Nanobody binder against a DUF2508 family protein: design review

The target is a DUF2508 family protein from Eubacteriales; the sequence shown may be one domain of it. The binder is a nanobody, and both chains are numbered sequentially from their first residue.

Target sequence: MMEHTDANKHVLKLSEEKQHEHLLDEIKEVSRLLACNRQWFELESNQDMIEACIYEDRALQARYRHLLDVAKQQGIAVPPFETYF

Starting nanobody: QVQLVETGGGLVQPGGSLRLSCAASGFSISIYLWGWARQVPGKGLEWVSYIFSDGRIYYQDSVKGRFTISRDNAKSTVYLQMNSLKPEDTAVYYCATIYVDLRTGDAGISWGQGTQVTVSS

Structures and binding effects alike come from a structure prediction model: they are plausible estimates, and nothing here has been measured.

Trial 1. The first mutation to the starting design is F52Y, in CDR2. Phe52 of the binder lies against Glu56 of the target. The variant is a better predicted binder and becomes the template. Tyr52 still rests on Glu56, and small shifts appear nearby: the backbone of binder Trp47 now hydrogen-bonds with that of target Glu44, and the backbone of Tyr59 hydrogen-bonds to target Asn46, while binder Tyr50 loses its hydrogen bond to Glu44. A likely reason is that tyrosine keeps the aromatic ring but adds a polar group, which sits more comfortably beside a charged glutamate.

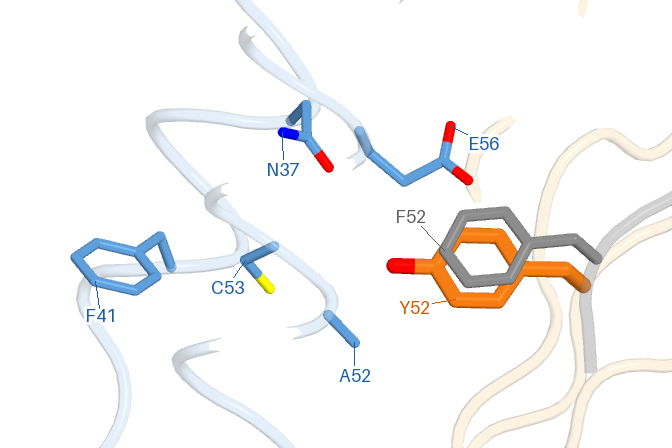
F52Y in CDR2, with the old side chain in gray, the new one in orange and target residues Asn37, Phe41, Ala52, Cys53 and Glu56 in blue. The close-ups each come from a single predicted structure, whose polar contacts are dashed; the description keeps to bonds found in a majority of the models.

Trial 2. The mutation is I109D, near the end of CDR3. In the template, Ile109 nestles against target residues Cys36, Gln39 and Trp40. I109D is a far poorer predicted binder, so the template stays. The model no longer settles on a dependable placement for the variant, and its contacts cannot be read. Probably a negative charge is a poor substitute for a greasy side chain next to Cys36 and the large ring of Trp40.

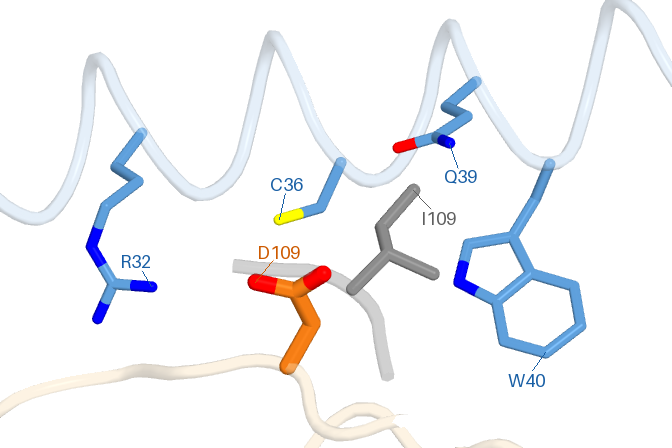
I109D in CDR3, shown with target residues Arg32, Cys36, Gln39 and Trp40.

Trial 3. The mutation is G108V, one position earlier in CDR3. Gly108 has no side chain to offer and only grazes target Cys36. The change is predicted to diminish binding, and the template is kept. The nanobody is placed differently on the target, with Val108 making only slight contact with Gln39. One plausible reading is that the loop has little room for added bulk here, though the shifted placement makes it hard to pin down the cause.

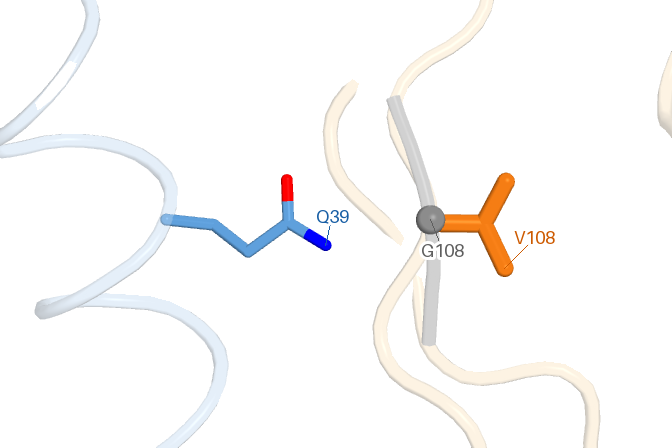
G108V in CDR3, with the old binder laid onto the new pose and target residue Gln39 drawn.

Trial 4. The mutation is L33R, in CDR1. Leu33 of the binder sits against target Trp40, a nonpolar side chain meeting an aromatic one. L33R is predicted to diminish binding severely and is not carried forward. No trustworthy arrangement of the complex emerges, so there are no new contacts to interpret. Arginine is longer and positively charged, and it presumably fits poorly where a compact, nonpolar residue had been.

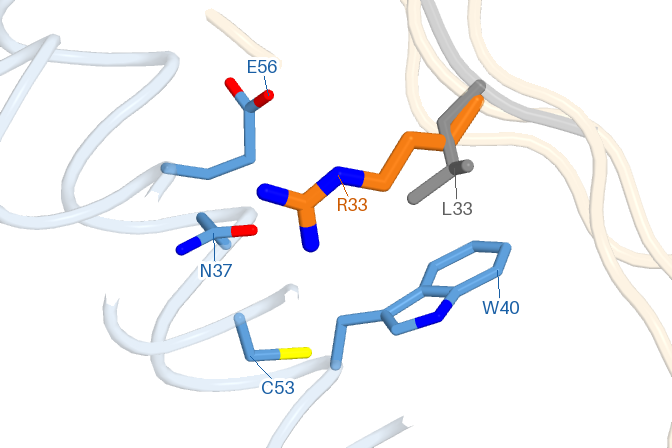
L33R in CDR1, with the variant laid onto the template's pose and target residues Asn37, Trp40, Cys53 and Glu56 drawn.

Trial 5. The mutation is V100S, in CDR3. Val100 touches two target residues of different character, Glu29 and Leu33. The variant is a poorer predicted binder, and the template remains. Ser100 does hydrogen-bond to Glu29, but its contact with target Leu33 is gone. Farther away, the backbone hydrogen bonds that Trp47 and Tyr59 make to the target also disappear. The likeliest explanation is that one polar contact does not make up for the lost nonpolar surface.

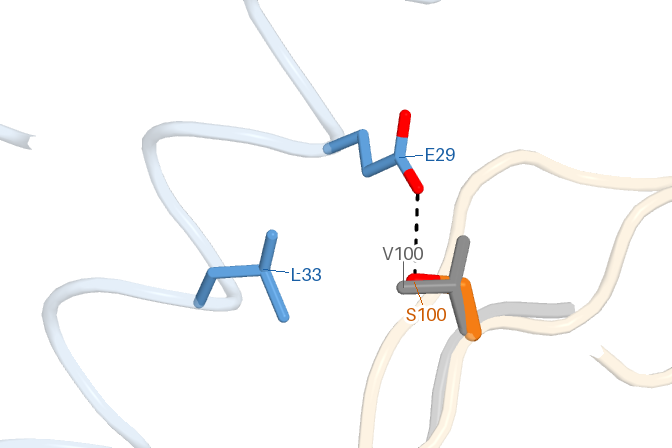
V100S in CDR3, shown with target residues Glu29 and Leu33.

Trial 6. The mutation is A107Y, also in CDR3. Small Ala107 fits against target Arg32 and Leu33. With tyrosine there, the design is a much poorer predicted binder, and the template does not change. Yet Tyr107 reaches more of the target than alanine did, adding Glu29 and a backbone hydrogen bond to Arg32. Meanwhile, binder Trp47 loses its backbone hydrogen bond with Glu44 and its contact with Met49. The larger side chain may disturb the fit elsewhere, but the contacts alone do not account for so large a drop.

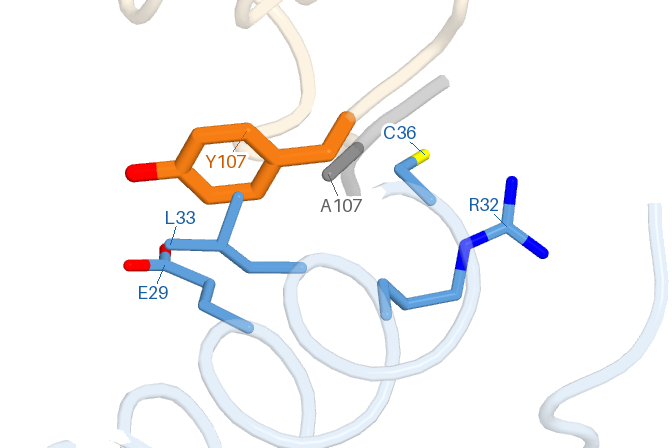
A107Y in CDR3, shown with target residues Glu29, Arg32, Leu33 and Cys36.

Trial 7. The mutation is Y50V, in CDR2. Tyr50 lies against target Trp40 and Met49, and its side chain hydrogen-bonds to the backbone of Met49. Y50V is predicted to boost binding, so the template now carries F52Y + Y50V. Val50 keeps only the contact with Trp40, while elsewhere binder Tyr52 gains contact with target Ala52 and binder Glu46 with target Glu44. A smaller nonpolar residue may simply suit the space beside Trp40 better; the count of direct contacts would not have suggested it.

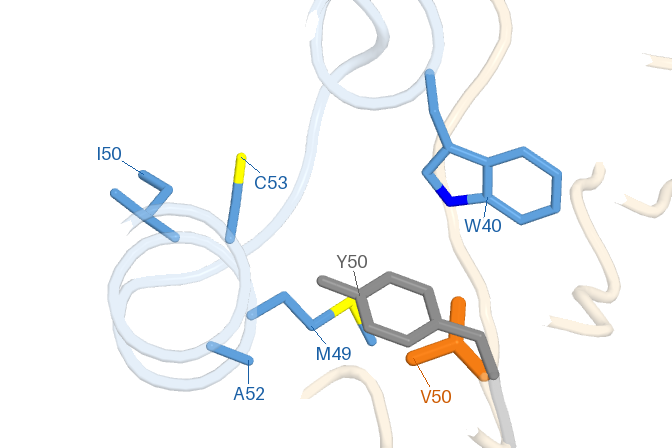
Y50V in CDR2, shown with target residues Trp40, Met49, Ile50, Ala52 and Cys53.

Trial 8. The mutation is G108M, returning to the CDR3 glycine that lightly brushes target Cys36. It is a far poorer predicted binder than the template, which is retained. Met108 still makes only slight contact with Cys36, so the long side chain earns almost nothing from the target. Binder Asp106 also loses its contact with Lys28. As with valine at this position, the added bulk is the likely problem.

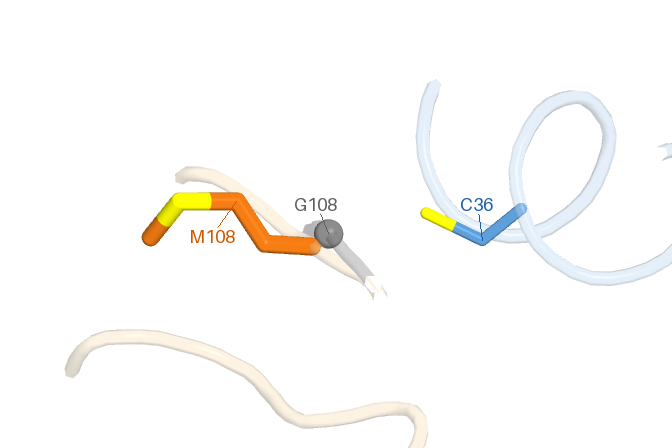
G108M in CDR3, shown with target residue Cys36.

Trial 9. The mutation is D106W, in CDR3. Asp106 forms a salt bridge with target Arg32 and also rests against Lys28. Replacing it is predicted to diminish binding greatly, and the template stands. Trp106 still covers Lys28 and Arg32, but the salt bridge is gone, and nearby Val100 loses its contact with target Leu33. Two positively charged target residues probably favor a negative partner over a large neutral ring.

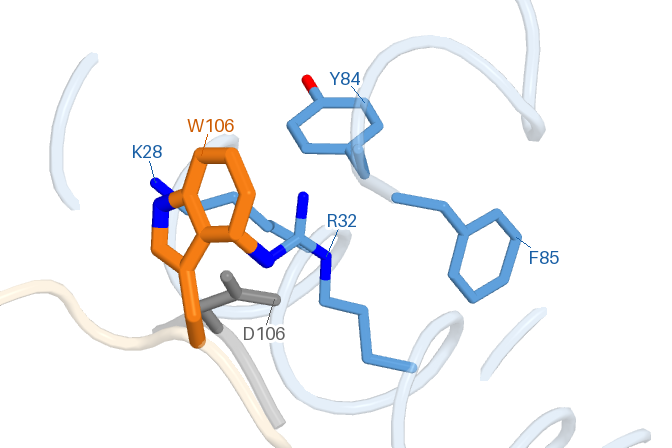
D106W in CDR3, shown with target residues Lys28, Arg32, Tyr84 and Phe85.

Trial 10. The mutation is T104K, farther out on CDR3. Thr104 makes only marginal contact with target Asp25 and Lys28. The variant is predicted to bind about as well as the template, which is left as it is. Lys104 stays near Asp25, again only lightly, and no salt bridge forms. With so little contact before or after, a small effect is unsurprising.

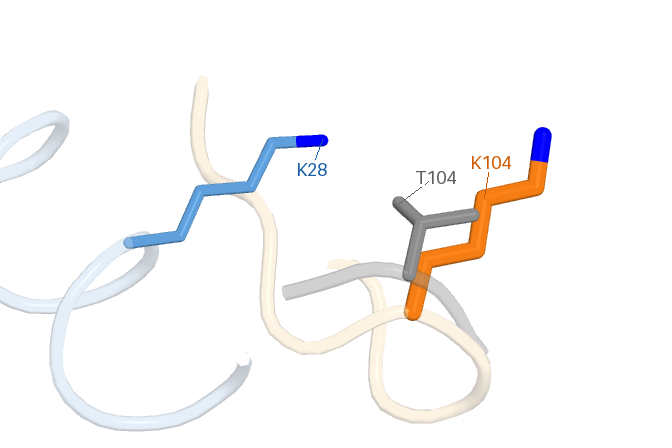
T104K in CDR3, shown with target residue Lys28.

Trial 11. The mutation is Y32K, in CDR1. Tyr32 does two jobs: it lies against target Leu33 and hydrogen-bonds to Glu56. Y32K is a drastically poorer predicted binder and is set aside. The model cannot place the variant with confidence. Lysine's positive charge could in principle suit Glu56, but it lacks the aromatic surface that tyrosine offers Leu33, which may matter more.

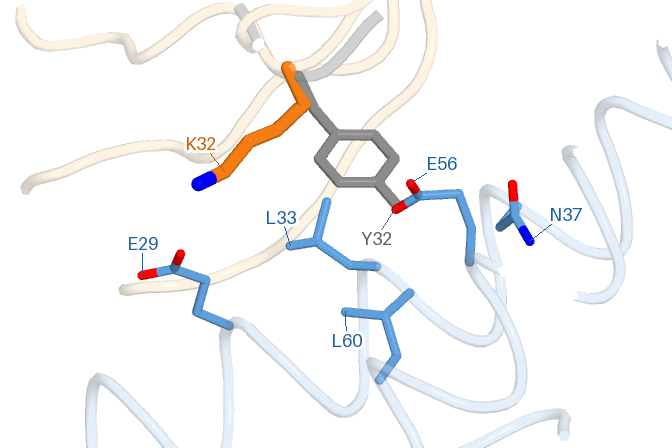
Y32K in CDR1, with the variant laid onto the template's pose and target residues Glu29, Leu33, Asn37, Glu56 and Leu60 drawn.

Trial 12. The mutation is S30N, at the outer part of CDR1. Ser30 has no lasting contact with the target. The change leaves predicted binding essentially level, and the template is unchanged. Asn30 finds no steady partner either. One small polar residue replaces another away from the interface, which fits the neutral result.

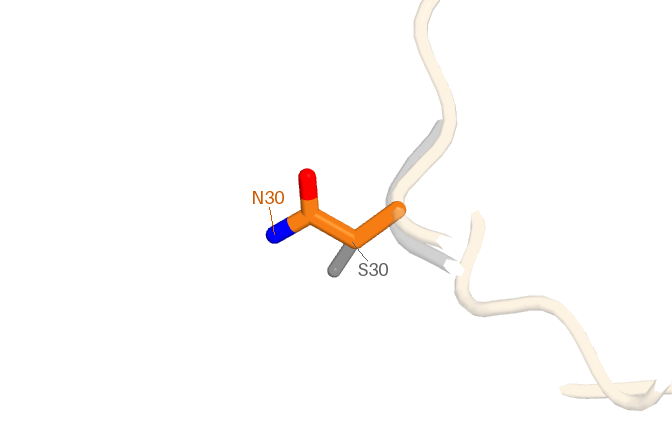
S30N in CDR1, with no target residue close enough to be drawn.

Trial 13. The mutation is G35L, at the end of CDR1. Gly35 comes only just within reach of target Trp40. G35L is predicted to diminish binding drastically, and the template holds. There is no reliable placement from which to read Leu35's contacts. Leucine is far bulkier than glycine, so crowding is a reasonable suspicion, though it cannot be confirmed here.

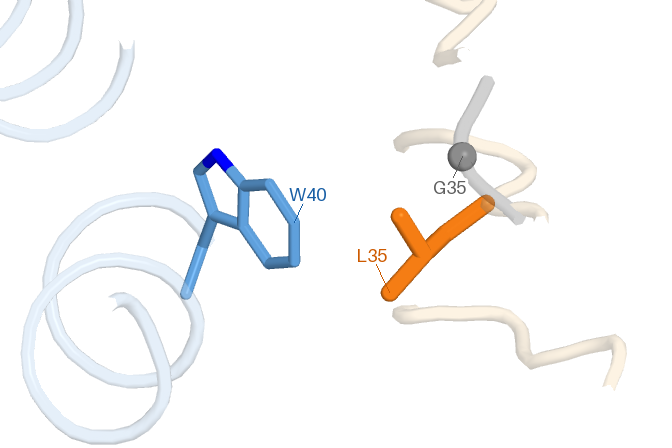
G35L in CDR1, shown with target residue Trp40.

Trial 14. The mutation is Y32L, a second change to the tyrosine that meets target Leu33 and Glu56. It too is a far poorer predicted binder, and the template is kept. Once again the complex cannot be modelled with confidence. Leucine remains nonpolar, as Leu33 might like, but it cannot form a side-chain hydrogen bond to Glu56. Taken with Y32K, this suggests that both halves of tyrosine's character count.

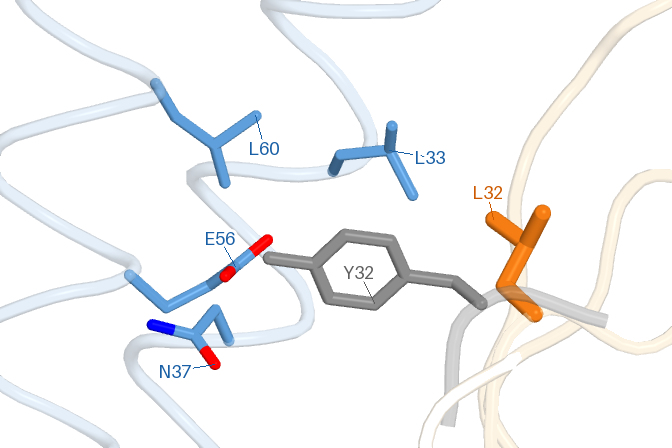
Y32L in CDR1, shown with target residues Leu33, Asn37, Glu56 and Leu60.

Trial 15. The mutation is V50I, in CDR2, where Val50 rests against target Trp40. The variant is a predicted binder on a par with the template, which is not replaced. Ile50 extends its contact to Phe41 and Met49 as well as Trp40. The extra nonpolar reach brings no predicted gain, perhaps because valine already meets the main need at this spot.

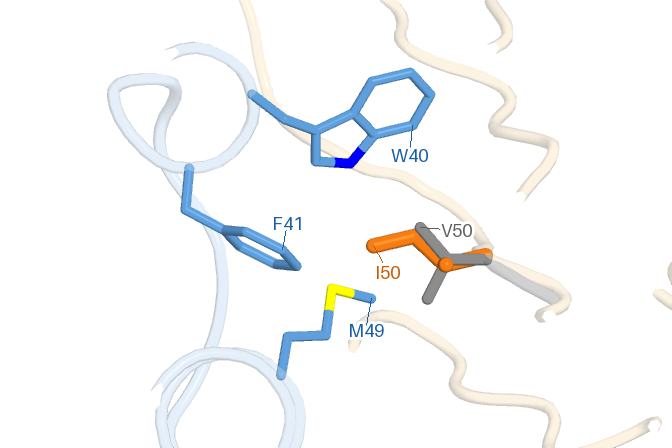
V50I in CDR2, shown with target residues Trp40, Phe41 and Met49.

Trial 16. The mutation is V100K, in CDR3, where Val100 again spans target Glu29 and Leu33. V100K is a far poorer predicted binder, and the template stays. The model finds no convincing placement for it. Lysine might have paired with Glu29, but a charged side chain is a poor match for Leu33, in keeping with the weaker showing of serine here.

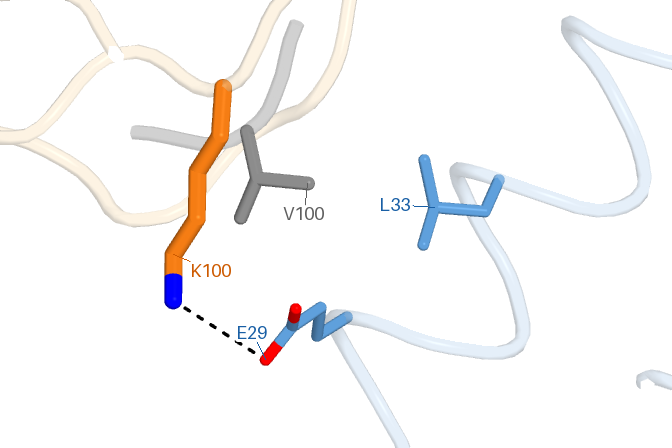
V100K in CDR3, shown with target residues Glu29 and Leu33.

The best design overall is the starting nanobody with F52Y + Y50V. It is a far better predicted binder than the start, though its modelled interface earns only moderate confidence.

Final nanobody: QVQLVETGGGLVQPGGSLRLSCAASGFSISIYLWGWARQVPGKGLEWVSVIYSDGRIYYQDSVKGRFTISRDNAKSTVYLQMNSLKPEDTAVYYCATIYVDLRTGDAGISWGQGTQVTVSS

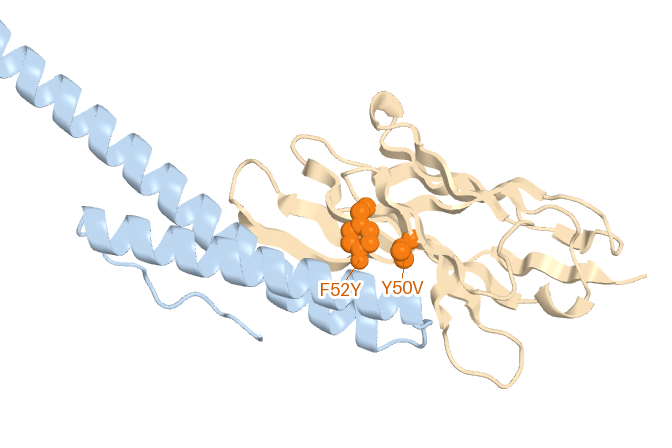
The whole final complex, with the target in pale blue, the nanobody in pale orange and the side chains that differ from the start as orange spheres.

What this target wants, as far as the predictions go, is a nonpolar center with well-placed polar contacts around it. The center is target Trp40, with Cys36 and Leu33 beside it. Binder positions 33 and 109 favor their nonpolar residues over the one charged replacement tried at each. Position 50 favors a modest aliphatic side chain: valine is predicted to beat tyrosine, and isoleucine does about as well. Position 100 favors valine over serine or lysine, even with Glu29 close by.

Around that center, the predictions favor tyrosine at 32, facing Leu33 and Glu56, and tyrosine over phenylalanine at 52, beside Glu56. Aspartate at 106 answers the positive charge of Arg32 and Lys28. Binder Arg56 and Lys64 form modelled salt bridges with target Glu56 and Asp48 that seem worth keeping, although no trial tests them.

Bulk is the main thing to avoid in the tight spots: glycine at 35 and 108 and alanine at 107 all fare better than the larger residues tried, though the reason is least certain at 107. Positions 30 and 104 appear tolerant, and so offer little to gain from the changes tried.